Engineer: A tryptophan on one of the target's helices has three binder side chains gathered against it. The target is an HTH hxlR-type domain-containing protein from Pseudomonadota, possibly just one domain of it, and the design is an 81-residue minibinder.

Target: MTKKVIEPSTRGSKTGRPIMVLFDILGRRWSMRILWELNQKSHTFNKLRRDCDNVSPSTLKLRLTELQEHNLVKHIGDEGYTLTPIGFELMDKISYLRDWADKWKTVS

Starting binder: NGPTAEDMIKLHSERNPEIKKYSEEYPEEFLKSVQDLIKDFDDKVKSGELDFPTKEFALLVKLLAVELFSKELVEDIKRRQ

Modelled complex:
């Protein structure tokens, strides 16, 4: 009998298993929308706000800070926000899985 | 209805030789473990602990979670050998 083990965070980290960290990050409101928009091109803070239905600045800042803490997003001077290399790899995986899911629905 | 645990294991096996090898060698353990993960994920979505903008995004995150979990399960099995 196999069991999943979810271990508590240590030293103020929210880290349990890496998979549960991913759930927390991607499941927060606006996080996937931000990643999707930044996958298209870099965005300034104000442009991201508009793309996220004029979300409050404090909410958007909180989401961006979390994505930066997990090395998915970075801020580059005048270019604003962009994905990191790991962030682009994540979005490539998501794009592949979306293509599979679309195909699966067609043949299922 | 969406893809089953078997559908997702098959998907990830097509691109990851180690997932393919160990899911075929330990099929009951792999299937049960992935089913348990999916149930936990679905329960968290239903409770609101996970909040996705669309059902499509929820499915994509679930597919990714199964991939990452399958890789961890492979490593756990390898450590037992």
């Amino acid at each position: 009998m196999t069991k999943k083990v979810i271990e508590p965070s240590t030293r103020g980290s929210k880290t349990g298993r890496p998979i549960m960290v991913l759930f927390d990050i991607l499941g927060r409101r606006w996080s996937m929308r931000i990643l999707w928009e930044l996958n298209q091109k870099s965005h300034t803070f104000n442009k991201l706000r508009r793309d996220c239905d004029n979300v409050s600045p404090s909410t958007l800042k909180l989401r961006l800070t979390e994505l930066q803490e997990h090395n998915l997003v970075k801020h580059i001077g005048d270019e604003g926000y962009t994905l990191t290399p790991i962030g682009f790899e994540l979005m490539d995986k998501i794009s592949y899985l979306r293509d599979w899911a679309d195909k699966w629905k067609t043949v299922s | 209805n969406g893809p089953t645990a078997e559908d997702m294991i098959k998907l990830h096996s097509e691109r990851n030789p180690e997932i393919k090898k160990y899911s075929e060698e330990y099929p009951e353990e792999f299937l049960k473990s992935v089913q348990d993960l999916i149930k936990d994920f679905d329960d968290k979505v239903k409770s609101g602990e996970l909040d996705f903008p669309t059902k499509e995004f929820a499915l994509l995150v679930k597919l990714l979670a199964v991939e990452l979990f399958s890789k961890e399960l492979v490593e756990d099995i390898k450590r037992r050998q």

Analyst: That is the target's Trp100, touched by the binder's Pro3, Leu11 and Leu63. The structures and all effects on binding here are computed predictions, not measurements. Each mutant is compared with the template, the best design so far.

Engineer: What does phenylalanine in place of Leu37 do, in the binder's third helix?

Analyst: The mutant is predicted to bind more tightly and becomes the template. Leucine has no stable target contact, whereas the longer aromatic side chain reaches the target's Ile19 and Phe23, probably burying more hydrophobic surface.

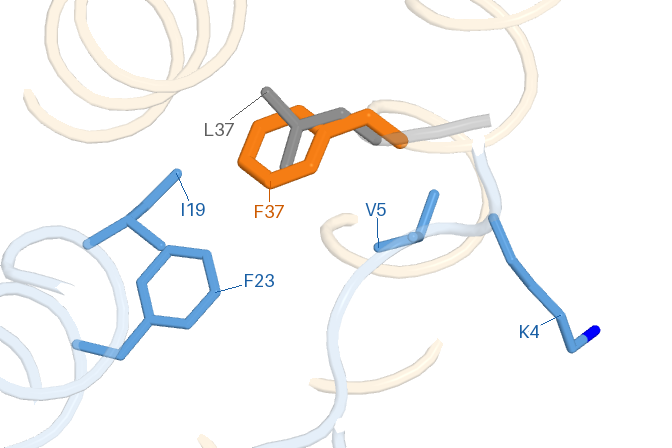
Phenylalanine in place of Leu37 near Ile19 and Phe23, with the old side chain gray, the new one orange and target residues blue. Here and below, any dashes link polar atoms that lie close in one sampled model; the text goes by what most predictions agree on, which may be fewer bonds.

Engineer: And glutamates in place of Arg15, in the first helix, and Leu59, in the fourth?

Analyst: Computed binding goes down sharply. In the template, Arg15 lies against the target's Tyr96 and Leu59 grazes its Ala101. The mutant cannot be placed reliably on the target, so neither edit can be singled out.

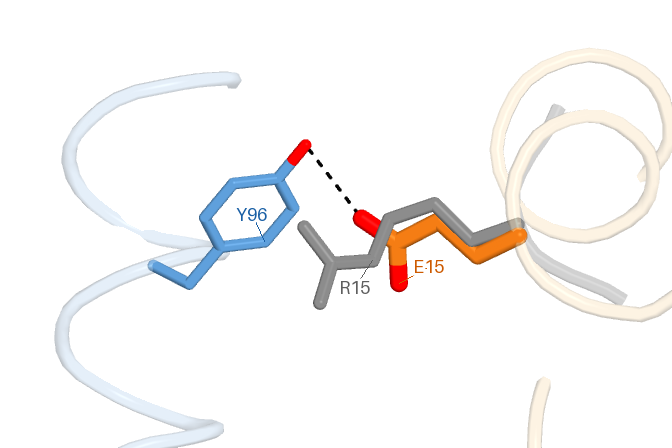
Glutamate in place of Arg15, with the target's Tyr96.

Engineer: How about tyrosine in place of Phe37?

Analyst: It ranks worse, so phenylalanine stays. The mutant's position on the target is uncertain, but a hydroxyl may be awkward to bury beside the target's nonpolar Ile19 and Phe23.

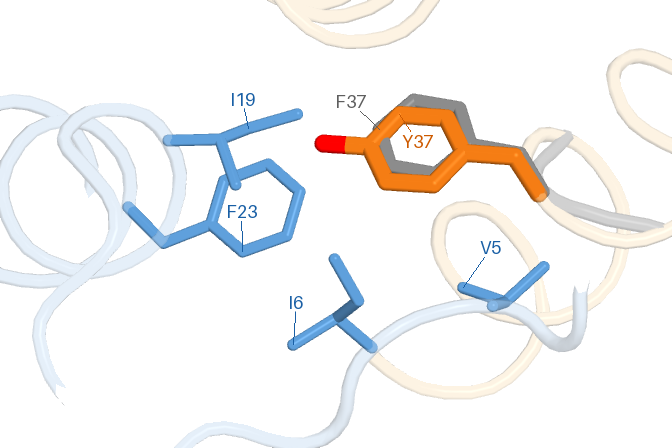
Tyrosine in place of Phe37, overlaid on the template's pose near the target's Ile19 and Phe23.

Engineer: What happens with aspartate in place of Phe57, in the fourth helix?

Analyst: Predicted binding is greatly improved, and the edit is kept. Phenylalanine rests on the target's Met32. Aspartate retains that contact and adds a hydrogen bond to the target's Trp36, whose ring NH is a natural donor for a carboxylate.

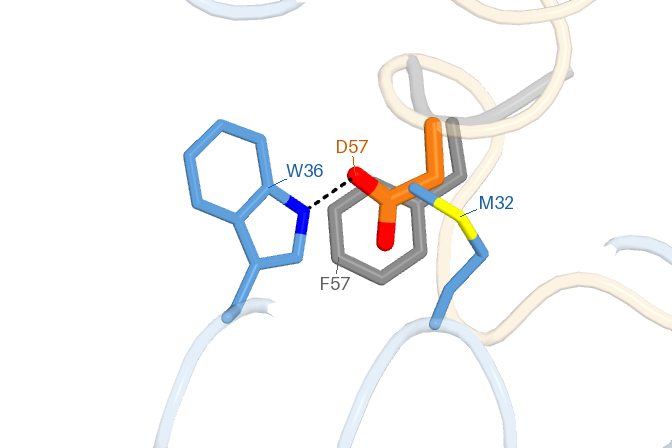
Aspartate in place of Phe57, with the target's Met32 and Trp36.

Engineer: And asparagine in place of Asp57?

Analyst: It is far inferior by the score. Despite its similar size, asparagine loses the bond to Trp36 and only brushes Met32, while the binder's Asp7 leaves the target's Trp104. A neutral amide is a weaker acceptor than a carboxylate, which may explain the difference.

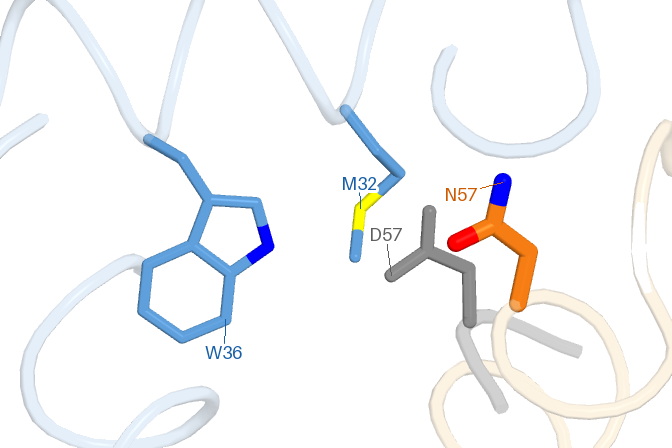
Asparagine in place of Asp57, with the target's Met32 and Trp36.

Engineer: What about serine in place of Glu49, in a loop, with valine in place of Leu63, in the fourth helix?

Analyst: The mutant is predicted to bind more weakly. Serine, like glutamate, just skims the target's Gly27, and valine keeps leucine's partners, the target's Leu97 and Trp100. These contacts do not explain the decline. Valine is shorter and less suited to helices, but either edit could be responsible.

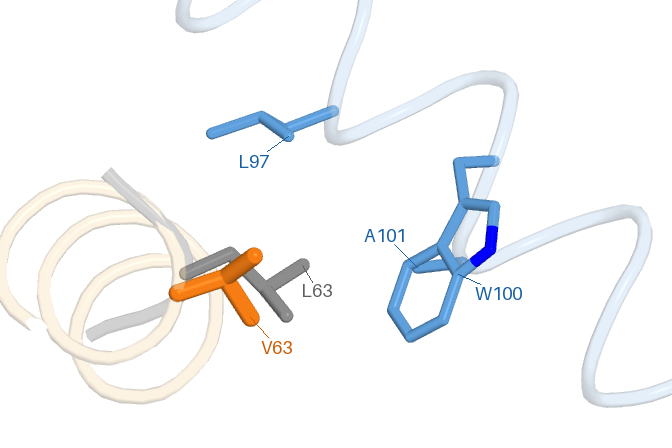
Valine in place of Leu63, with the target's Leu97, Trp100 and Ala101.

Engineer: Take histidine in place of Leu11, in the first helix, with arginine in place of Glu67, in the fourth.

Analyst: Predicted binding is much reduced. Histidine keeps leucine's contact with Trp100, hydrogen-bonds to it and reaches Leu97. Arginine, however, gives up glutamate's salt bridge to the target's Lys93 and brings a like charge near it. The binder also shifts, and its Asp7 leaves Trp104. Charge reversal is a plausible cause, though it is not isolated.

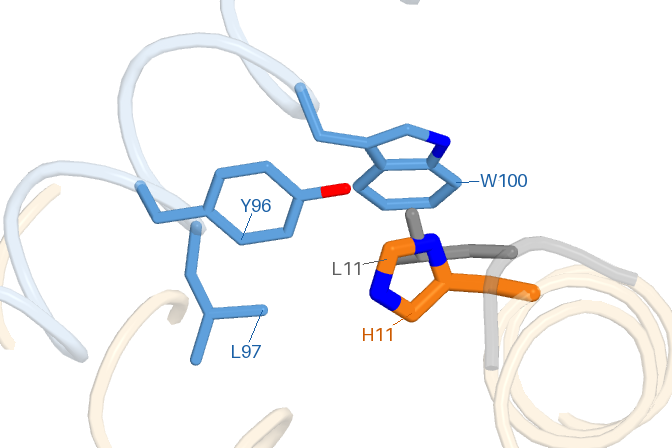
Histidine in place of Leu11, with the target's Tyr96, Leu97 and Trp100.

Engineer: What does proline in place of Asp57 give?

Analyst: It ranks far worse. Proline holds neither Met32 nor Trp36, and the binder's Leu60 loses the target's Ile94. Its side chain cannot accept a hydrogen bond, and its rigid ring may disturb the helix.

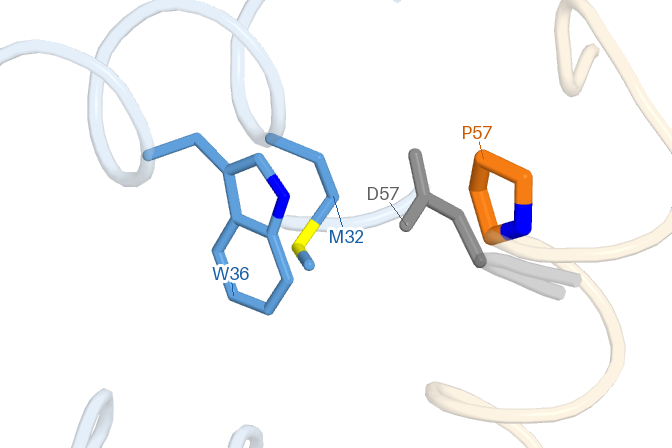
Proline in place of Asp57, with the target's Met32 and Trp36.

Engineer: And aspartate in place of Leu64 with glycine in place of Glu72, both in the fourth helix?

Analyst: Computed binding goes down steeply. Aspartate turns leucine's packing against Lys93 into a salt bridge, but glycine forfeits Glu72's salt bridge to the target's Arg17, and Asp7 again leaves Trp104. A charge in largely hydrophobic surroundings could be costly, as could a helix-loosening glycine. Their shares cannot be separated.

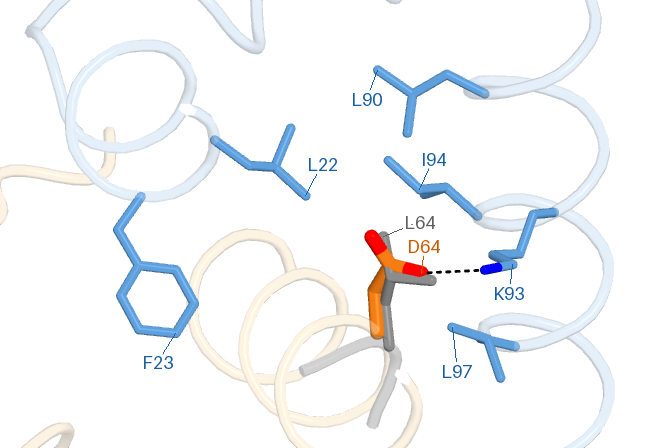
Aspartate in place of Leu64, with the target's Leu22, Phe23, Leu90, Lys93, Ile94 and Leu97.

Engineer: How does tryptophan in place of Asp57 fare?

Analyst: It is predicted to bind much more weakly. The large ring lies against the target's Met32 and Arg33 but makes no hydrogen bond to Trp36. Bulk apparently cannot replace that bond, which only aspartate forms among the five residues seen here.

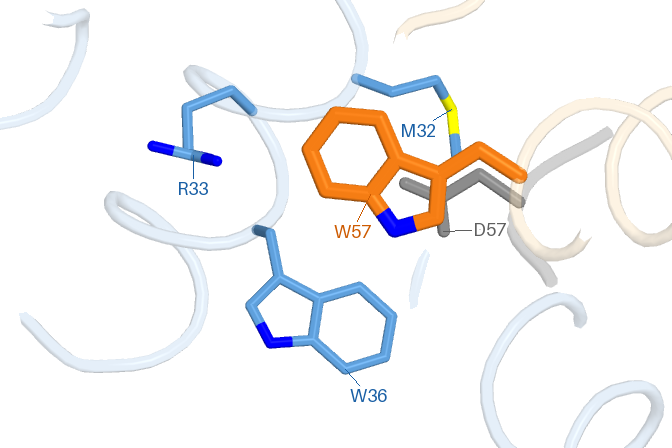
Tryptophan in place of Asp57, with the target's Met32, Arg33 and Trp36.

Engineer: What about asparagine in place of Leu11?

Analyst: The mutant is inferior by the score. Asparagine still touches Trp100 and, like histidine, gains a hydrogen bond to it. Leucine's nonpolar cover of the ring seems worth more, perhaps because a polar group must shed water to sit there.

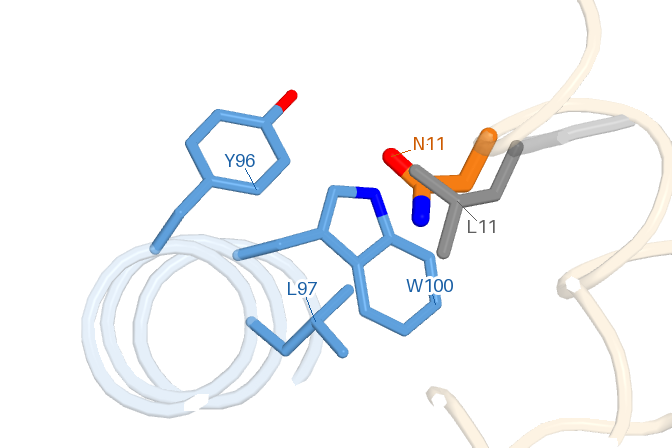
Asparagine in place of Leu11, with the target's Tyr96, Leu97 and Trp100.

Engineer: And isoleucine in place of Leu68 with valine in place of Ile77, both in the fourth helix?

Analyst: Computed binding goes up, and both edits enter the template. Isoleucine keeps leucine's contact with the target's Ile19 and adds its Pro18, while position 77 has no lasting target contact either way. A better fit at 68 is plausible, though not shown separately. Asp7 leaves Trp104 here too, so that loss need not prevent a gain.

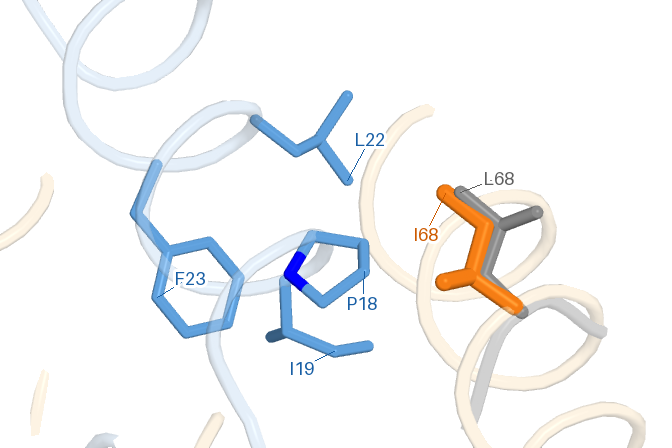
Isoleucine in place of Leu68, with the target's Pro18, Ile19, Leu22 and Phe23.

Engineer: What does glutamate in place of Asp51 do, in the loop before the fourth helix?

Analyst: Predicted binding is essentially unchanged, and aspartate stays. Glutamate loses the salt bridge to the target's Arg29 but still leans on that residue and keeps the backbone hydrogen bond with Gly27. That bond needs no particular side chain, which may explain the tolerance.

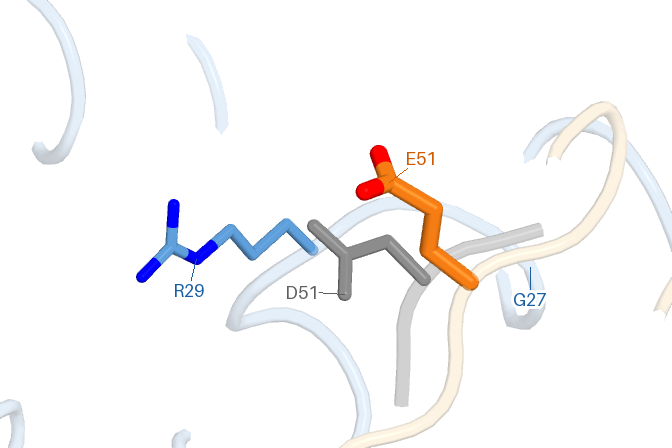
Glutamate in place of Asp51, with the target's Gly27 and Arg29.

Engineer: And asparagine in place of Pro53, in the same loop?

Analyst: It ranks better and is carried forward. Proline has no persistent target contact, whereas asparagine settles against the target's Trp30 and hydrogen-bonds to its backbone. Loops often leave backbone groups available to a small amide. The binder's Asp7 also gains contact with Trp100 and Trp104, so the benefit may not be wholly local.

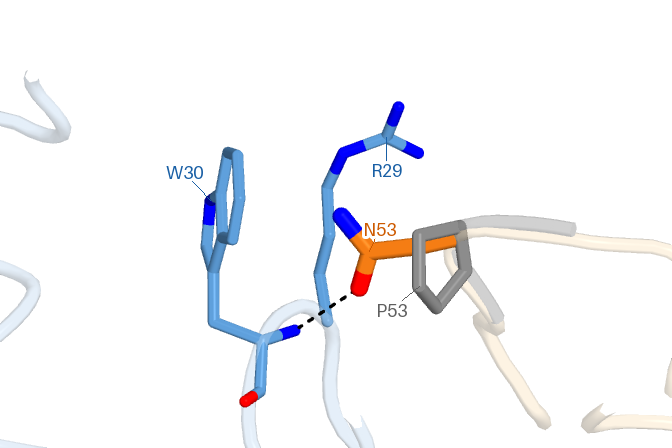
Asparagine in place of Pro53, with the target's Arg29 and Trp30.

Engineer: What about glutamate in place of Arg79, near the binder's C-terminus?

Analyst: Computed binding stays about level, and the template stands. Neither side chain engages the target consistently, which probably explains why reversing the charge matters so little.

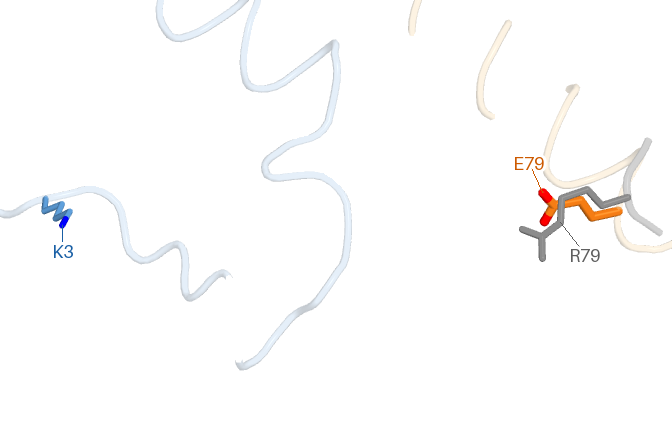
Glutamate in place of Arg79, with the target's Lys3.

Engineer: And methionine in place of Leu50, in the loop?

Analyst: It ranks about the same, so leucine remains. Methionine keeps the contact with Phe23 and adds Gly27, while the binder's Asp7 slips off Trp100. Either hydrophobic side chain seems adequate here.

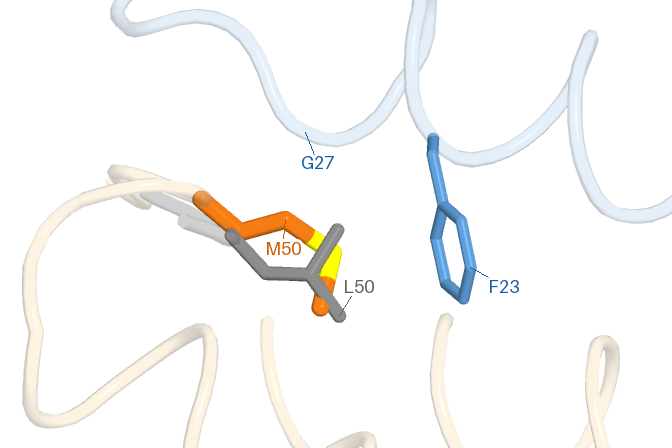
Methionine in place of Leu50, with the target's Phe23 and Gly27.

Engineer: Which design is best overall?

Analyst: The one carrying Phe37, Asn53, Asp57, Ile68 and Val77. It ranks far better than the start, and its interface is predicted with confidence.

Its sequence: NGPTAEDMIKLHSERNPEIKKYSEEYPEEFLKSVQDFIKDFDDKVKSGELDFNTKEDALLVKLLAVEIFSKELVEDVKRRQ

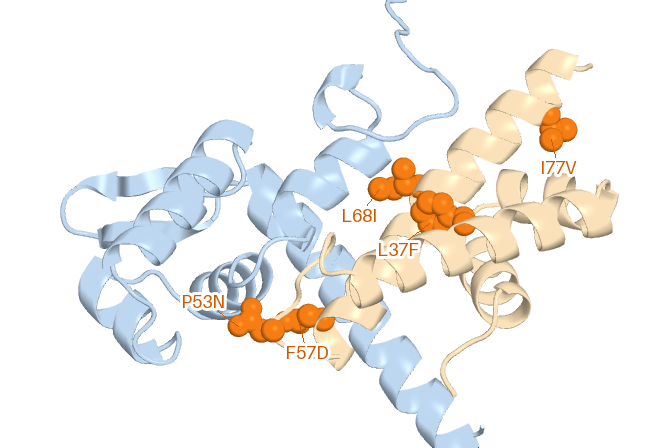
The final complex, with the target pale blue, the binder pale orange and side chains that differ from the start as orange spheres.

Engineer: So what does this target want from a binder?

Analyst: The predictions favor broad hydrophobic cover with a few well-placed polar groups. The binder's Phe37, Phe41, Leu50, Ile68 and Phe69 cover the patch around the target's Ile19 and Phe23. Its Leu11, Leu60, Leu63 and Leu64 line the target helix running from Lys93 to Trp100.

Among polar groups, they favor aspartate at binder position 57 for the target's Trp36, the largest single gain, and asparagine at 53 for the backbone of its Trp30. The binder's Glu67 and Glu72 pair with the target's Lys93 and Arg17 and look worth keeping, although each is changed only alongside another edit.

They argue against tyrosine at binder position 37, asparagine at 11, and asparagine, proline or aromatic bulk at 57. From paired edits alone, they also caution against glutamate at 15 or 59, serine at 49, valine at 63 and aspartate at 64. An extra hydrogen bond or salt bridge is no assurance of tighter predicted binding when it displaces good hydrophobic packing.